Q: The target is a MoaD/ThiS family protein from Ignisphaera aggregans, possibly one domain of it, and the binder is a nanobody of 116 residues. Here are the two starting sequences.
Target: MNCIAKIKFLGRFKADVGFSSIDISIQGRTPIKSLLKELRQSYKTLSEVIDEDGTPRYDIMILINGVDINVVENLDELYIEDSDEILLVPITHGGSI
Starting nanobody: EVKLVESGGGLVQPGGSLRLSCAASGSIVRFIDMGWYRQTPGKQRDLVADILDDGDAYYGDSVKGRFTISRDNTKNTVYLQMNSLKPEDTAVYYCYGLDYGFEEYWGQGTQVTVSS

Predicted starting complex, target first:
Amino acid sequence: MNCIAKIKFLGRFKADVGFSSIDISIQGRTPIKSLLKELRQSYKTLSEVIDEDGTPRYDIMILINGVDINVVENLDELYIEDSDEILLVPITHGGSI
Amino acid sequence: EVKLVESGGGLVQPGGSLRLSCAASGSIVRFIDMGWYRQTPGKQRDLVADILDDGDAYYGDSVKGRFTISRDNTKNTVYLQMNSLKPEDTAVYYCYGLDYGFEEYWGQGTQVTVSS
């Protein structure tokens, strides 16, 4: 059974990826840091804002279904599931939300 | 419900120019992000150009230096100026919008054909 999460991008992340969104296969409930580790390996602009262990740096905003992940106390306990939508926003350019 | 309608496509010779327009049925200030994508049969829609609500623009590698995106909030329209057109630019061009609620909007597409 294949579960799918949709990743949307703004600004320079979108320009690097070349699409408005991509679909990523996941195996059930998946830690957000595991997804971020995979994305950083695939895209140079993301490797600049996500650490090797999947921890986002200061200059990226990440929303899961519209909710900023920074409202969560422990990122290591944050998971994504089938049909979740994740938005990656560069904070330092365009600025707007 | 906002609708996006493209116009300005057509047949043009290599080296020629076209200007695409995307008219919105409502205010485009609701969009954090608007842009143009293109699609050839059997492929996904590729980014051509993207413009944020602050006016910053981003381009796909194959069109940098030849295409210019702009938006006119008073006319609720986004434009794509396409210069130095090549046969590889032949595609259906789609207008795109992402609102502040992160909902995606797509136009119906307009055909651009670059051929001798």
What kind of protein is the target, and where does the nanobody sit on it?

A: Proteins of this family are small sulfur carriers with a ubiquitin-like fold. The modelled site mixes grease and positive charge. Strands supply Lys8, Leu10, Leu63 and Leu87, a helix supplies Arg12, Lys14 and Ala15, and loops supply Gly11, Gly18, Phe19, Ser20, Gly66 and Ile97. Residues are numbered straight along each chain, not by an antibody scheme. Everything here is computed, the structures as well as the verdicts on whether a substitution strengthens, weakens or maintains binding.

Q: How does the starting nanobody use that site?

A: In CDR1, Ile32 touches target Ile97, while Asp33 meets Leu10 and forms a salt bridge with Lys14. In CDR2, Asp50 also pairs with Lys14, Leu52 touches Gly11, and Tyr58 covers Gly11, Arg12 and Ala15. In CDR3, Tyr96 lies on Ser20, Leu98 on Leu10, Phe102 on Leu63 and Leu87, and Glu104 on Lys8. The framework joins in through Tyr37, Gln44 and Leu47, around Lys14 to Ser20. This design is the first template.

Q: The first round is Tyr58Trp, in CDR2. What does a larger aromatic ring do there?

A: It ranks lower than the template, which stays as it is. Tyr58 rests on the target's Gly11, Arg12 and Ala15, but the model gives no dependable position for Trp58. The extra bulk may be hard to fit, though the contacts can't confirm that.

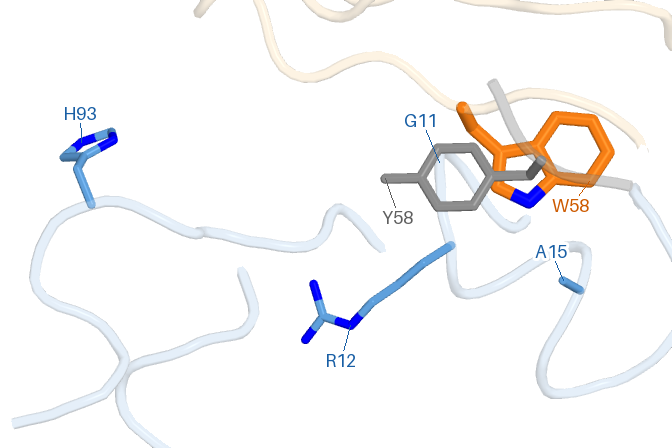
Close-up of Tyr58Trp, with the old side chain in gray, the new one in orange and target residues Gly11, Arg12, Ala15 and His93 in blue. The close-ups each come from a single predicted structure, whose polar contacts are dashed; only those that persist from model to model count as bonds in the text.

Q: Next is Asp56Glu, also in CDR2. It keeps the negative charge and lengthens the side chain. Does that matter?

A: It comes out ahead in the prediction, so Glu56 joins the template. Asp56 has no lasting contact with the target, and Glu56 only grazes His93. Elsewhere, the side chain of the binder's Gln44 gains a hydrogen bond to the backbone of target Ser21. The longer acid may reach a little further, but such slender contacts don't fully explain the gain.

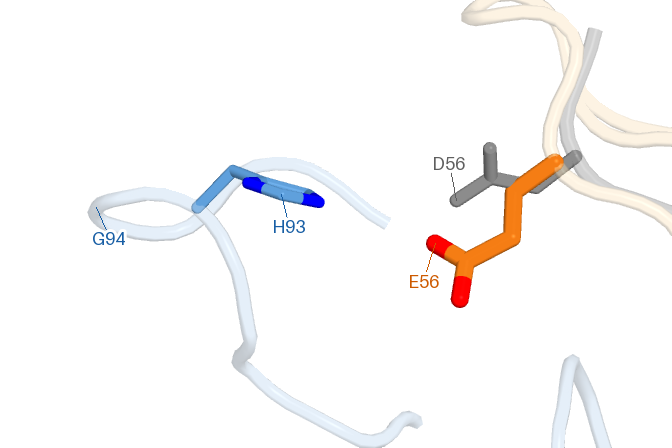
Close-up of Asp56Glu, showing target residues His93 and Gly94.

Q: In the following round, Phe102Leu trades an aromatic CDR3 residue for a smaller aliphatic one. How does it fare?

A: It is predicted to diminish binding by a wide margin, and the template keeps Phe102. That ring lies against the target's Leu63 and Leu87, a greasy patch. Leu102 is also hydrophobic, but its placement is too uncertain to read. A likely reason is that it offers less surface than the ring does.

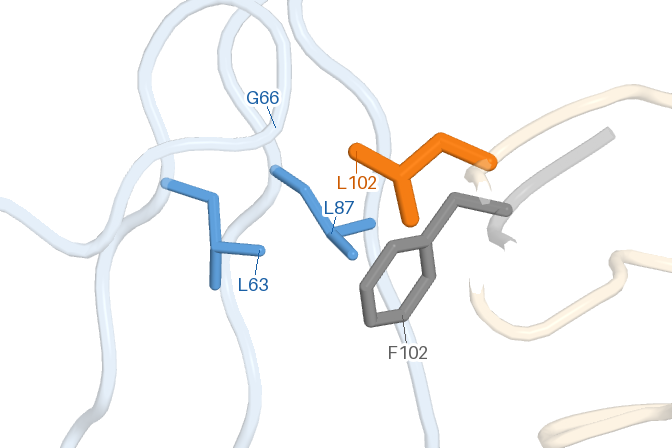
Close-up of Phe102Leu, showing target residues Leu63, Gly66 and Leu87.

Q: Glu104Asn comes next, also in CDR3. It removes a negative charge and keeps a polar side chain. Is polarity enough?

A: By the model, no: the variant is far less likely to bind, and Glu104 stays. Glu104 sits against the target's Lys8, while Asn104 has no reliable pose. Asn is neutral, so the loss of attraction to a positive lysine probably counts against it.

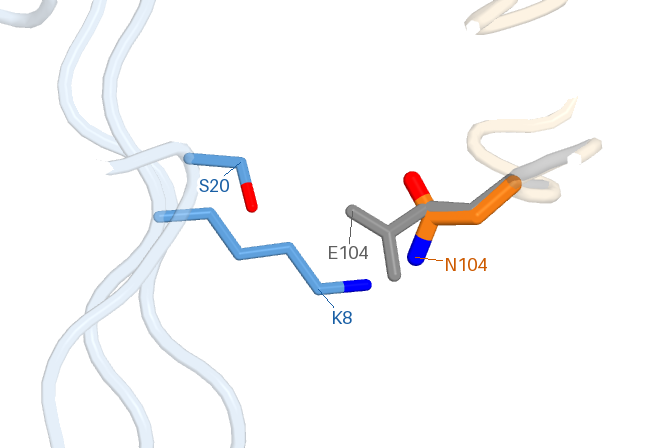
Close-up of Glu104Asn, laid onto the template's pose, showing target residues Lys8 and Ser20.

Q: Now Tyr96Asp, again in CDR3. An aromatic residue gives way to a small acid, with Lys14 in the neighborhood. What happens?

A: The variant falls behind in the prediction, and Tyr96 remains in the template. Tyr96 covers the target's Ser20; Asp96 makes only slight contact with Ser20 and Lys14. A negative charge near a lysine might be expected to help, so the lost contact seems to outweigh it here.

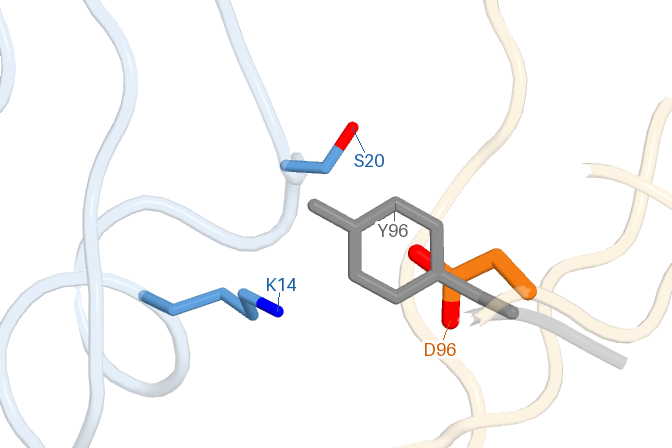
Close-up of Tyr96Asp, showing target residues Lys14 and Ser20.

Q: The next round turns to CDR2 with Leu52Asn, a polar side chain in place of a greasy one. What is the verdict?

A: It is predicted to destabilize the complex strongly, so Leu52 is kept. In the template, Leu52 touches the target's Gly11 only lightly, and Asn52 can't be placed with any certainty. Polarity may be the trouble, but so small a contact is a thin explanation for so large a drop.

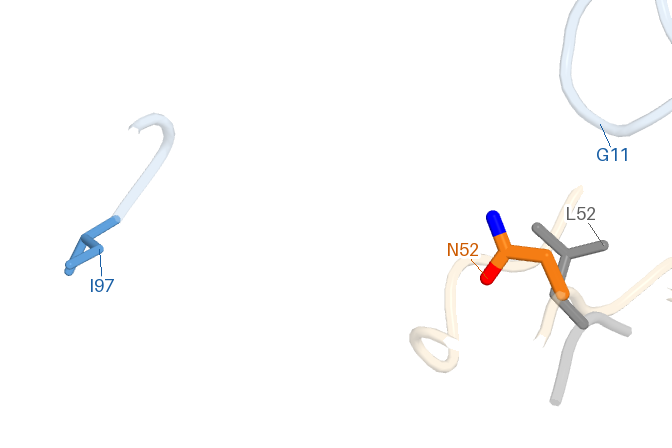
Close-up of Leu52Asn, showing target residues Gly11 and Ile97.

Q: Ile32Phe puts an aromatic ring in CDR1, facing a hydrophobic part of the target. Is more grease better?

A: Not in this prediction, where it ranks much lower and the template holds. Ile32 lies against the target's Ile97, whereas the model offers no trustworthy pose for Phe32. Both residues are hydrophobic, so the size of the ring is the likelier problem.

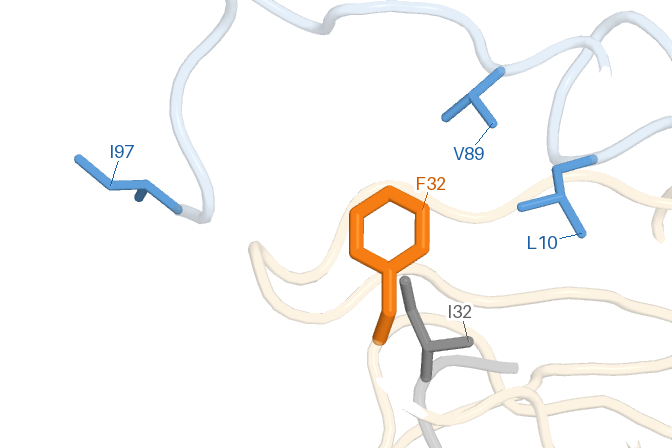
Close-up of Ile32Phe, showing target residues Leu10, Val89 and Ile97.

Q: Position 104 returns with Glu104Arg, which reverses the charge. How does that compare with the template's Glu104?

A: It is far less likely to bind, by the model, and is not carried forward. Glu104 neighbors the target's Lys8, and no settled position emerges for Arg104. Two positive side chains should repel each other, which fits the poor result, as the missing charge does for Asn104.

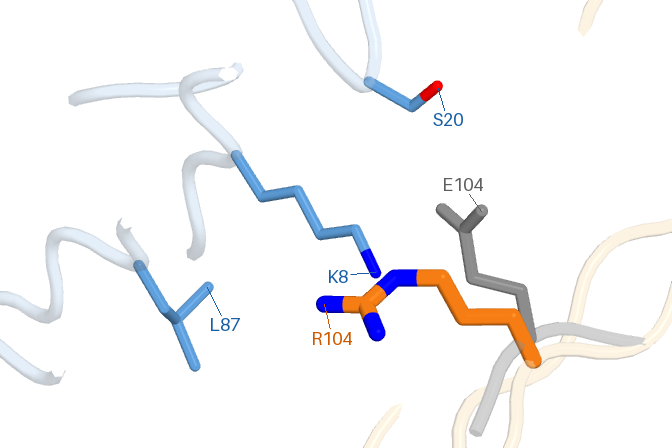
Close-up of Glu104Arg, laid onto the template's pose, showing target residues Lys8, Ser20 and Leu87.

Q: Leu52Ile keeps position 52 hydrophobic and changes only the branching. Does the model notice?

A: It does, placing the variant below the template, which keeps Leu52. Both Leu52 and Ile52 just brush the target's Gly11, so the contacts don't account for the difference. Side-chain shape may matter here as well as greasiness.

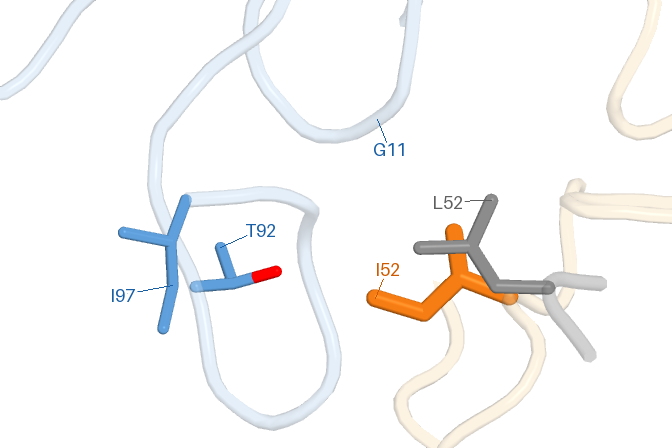
Close-up of Leu52Ile, showing target residues Gly11, Thr92 and Ile97.

Q: Tyr58Leu takes away both the ring and the hydroxyl at position 58. What does that do?

A: Predicted binding drops sharply, and Tyr58 stays. Tyr58 spans Gly11, Arg12 and Ala15 on the target, but the pose of Leu58 is unclear. The smaller, purely aliphatic side chain probably covers less of this mixed surface.

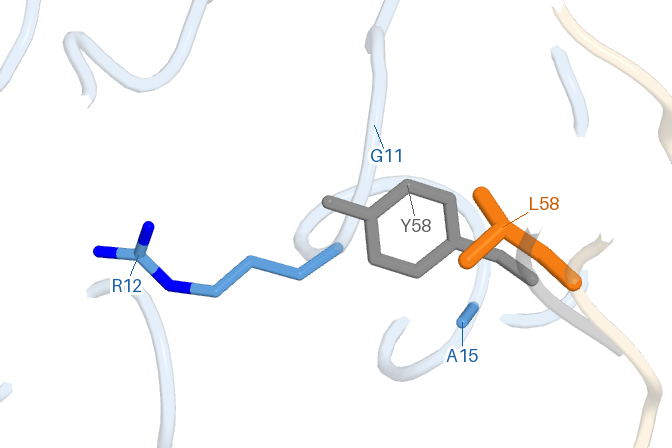
Close-up of Tyr58Leu, showing target residues Gly11, Arg12 and Ala15.

Q: Position 96 comes up again with Tyr96Asn, similar in size to the Asp variant but uncharged. Where does it land?

A: It ranks higher than the template, so Asn96 is carried forward. Tyr96's contact with the target's Ser20 disappears, and Asn96 has no lasting contact of its own. Instead, the binder's Glu104 gains a hydrogen bond to Ser20. There are losses too: Asp33 no longer touches Leu10, and Gln44 gives up its bond to the backbone of Ser21. Since Asp96 is about as small yet does worse, size alone can't be the reason; the lack of charge may help.

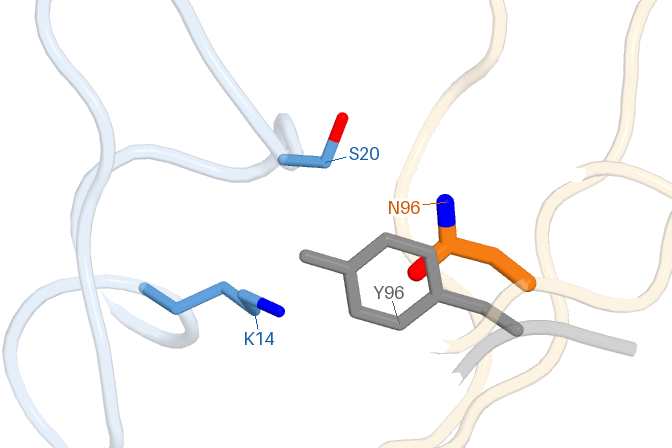
Close-up of Tyr96Asn, showing target residues Lys14 and Ser20.

Q: Ile32Leu is a gentler substitution than Phe at the same CDR1 position. Does it shift the prediction?

A: Hardly: predicted binding is about level, and the template keeps Ile32. In this template Ile32 lies on the target's Leu10, and Leu32 touches it more faintly. The two side chains are alike in size and greasiness, which fits a near tie.

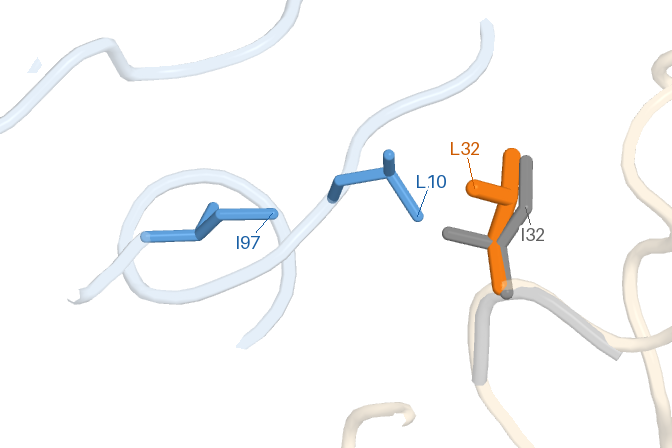
Close-up of Ile32Leu, showing target residues Leu10 and Ile97.

Q: Leu52Ser offers position 52 something small and polar. How does it do?

A: It is predicted to weaken the complex, so Leu52 remains. Leu52 rests on the target's Gly11, and Ser52 keeps no stable contact there. The loss of hydrophobic surface is a reasonable explanation.

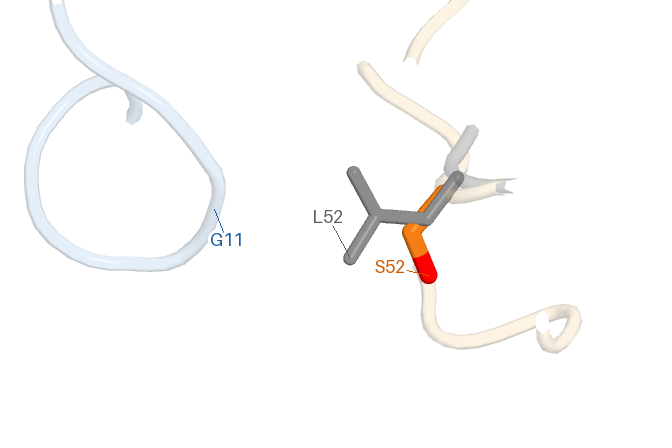
Close-up of Leu52Ser, showing the target residue Gly11.

Q: In Asp50Ser, a CDR2 acid that forms a salt bridge with Lys14 becomes a small neutral residue. What does losing that bridge cost?

A: Nothing overall, by the model: the variant is more likely to bind, and Ser50 enters the template. Ser50 only skims the target's Lys14. Meanwhile Asp33 regains its contact with Leu10, though Leu52 loses its contact with Gly11. One possible reason is that Lys14 still has Asp33 as an acidic partner, so a second acid is dispensable.

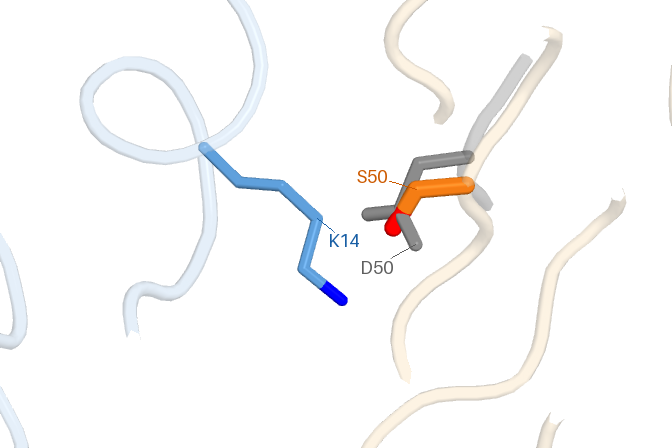
Close-up of Asp50Ser, showing the target residue Lys14.

Q: Tyr58Leu is now tried again on this changed template. Does the new background alter the answer?

A: No, it again comes out far behind, and Tyr58 stays. This time the pose can be read: Leu58 keeps Gly11 but loses Arg12 and Ala15 on the target, and the binder's Ile32 lets go of Ile97. That supports the idea that leucine covers too little here.

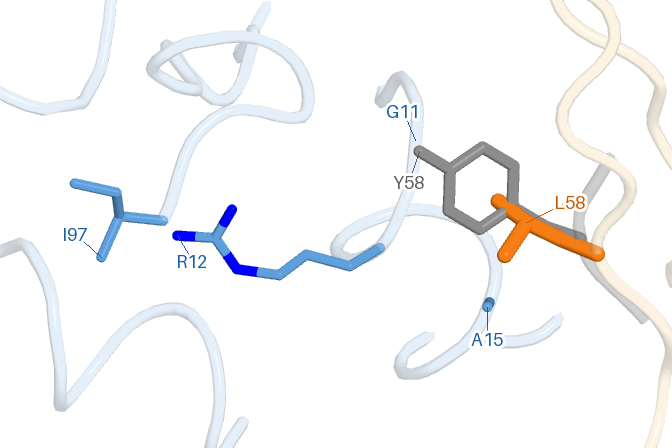
Close-up of Tyr58Leu on the newer template, showing target residues Gly11, Arg12, Ala15 and Ile97.

Q: Ser50Trp puts a very large aromatic residue where the small serine is. What does the model say?

A: It predicts a severe loss of binding, so Ser50 is retained. Ser50 makes slight contact with the target's Lys14, and Trp50 has no pose worth interpreting. Sheer bulk is the likely obstacle.

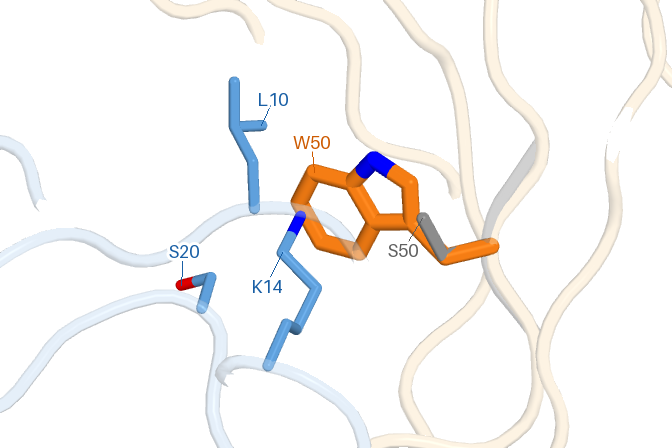
Close-up of Ser50Trp, laid onto the template's pose, showing target residues Leu10, Lys14 and Ser20.

Q: And Ser50Gln, which is polar and neutral like serine but longer?

A: This one also ranks far lower, and the template is unchanged. The light touch of Ser50 on Lys14 gives way to a Gln50 that the model can't place firmly. As polarity is kept, the added length is the more likely culprit.

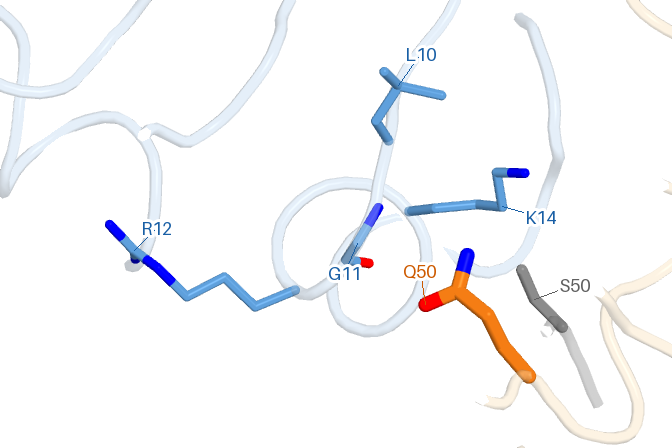
Close-up of Ser50Gln, showing target residues Leu10, Gly11, Arg12 and Lys14.

Q: Which design is the overall best, then?

A: It is the template carrying Asp56Glu, Tyr96Asn and Asp50Ser, which ranks far above the start in the prediction. Its modelled interface earns only moderate confidence, and whether it really binds is unknown.
Final nanobody: EVKLVESGGGLVQPGGSLRLSCAASGSIVRFIDMGWYRQTPGKQRDLVASILDDGEAYYGDSVKGRFTISRDNTKNTVYLQMNSLKPEDTAVYYCNGLDYGFEEYWGQGTQVTVSS

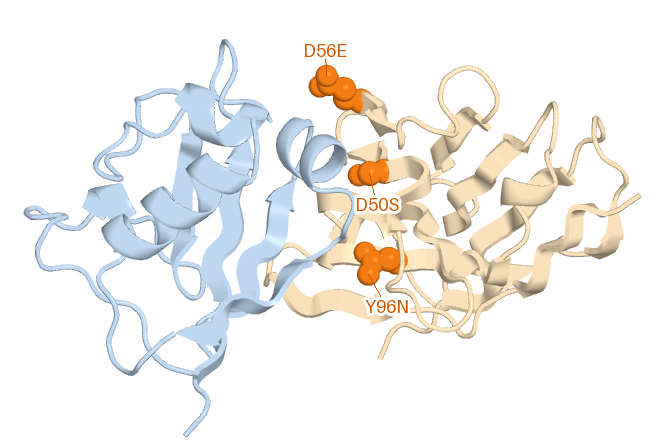
The whole final complex, with the target in pale blue, the binder in pale orange and the side chains that differ from the start as orange spheres.

Q: What does this target want from a binder?

A: The predictions favor an aromatic residue at 102, against Leu63, Gly66 and Leu87, and an acid at 104, near Lys8 and Ser20; neutral or positive replacements there do badly. They favor tyrosine at 58, over Gly11, Arg12 and Ala15, with tryptophan worse and leucine much worse. Position 32 suits a mid-sized aliphatic residue beside Leu10 and Ile97, either isoleucine or leucine, but not phenylalanine. Leucine is preferred at 52, though its contact with Gly11 is weak and absent from the final pose, so the reason stays open.

Position 50 is best kept small: serine beats aspartate, and glutamine and tryptophan fare very poorly. At 96, asparagine beats both tyrosine and aspartate, and at 56 glutamate beats aspartate, without direct contacts that fully explain either. Asp33 with Lys14, Leu98 on Leu10, and the framework contacts of Tyr37, Gln44 and Leu47 look useful in the model, but no substitution tests them. The things to avoid are bulk at 32 and 50, lost charge at 104, and lost aromatic surface at 58 and 102.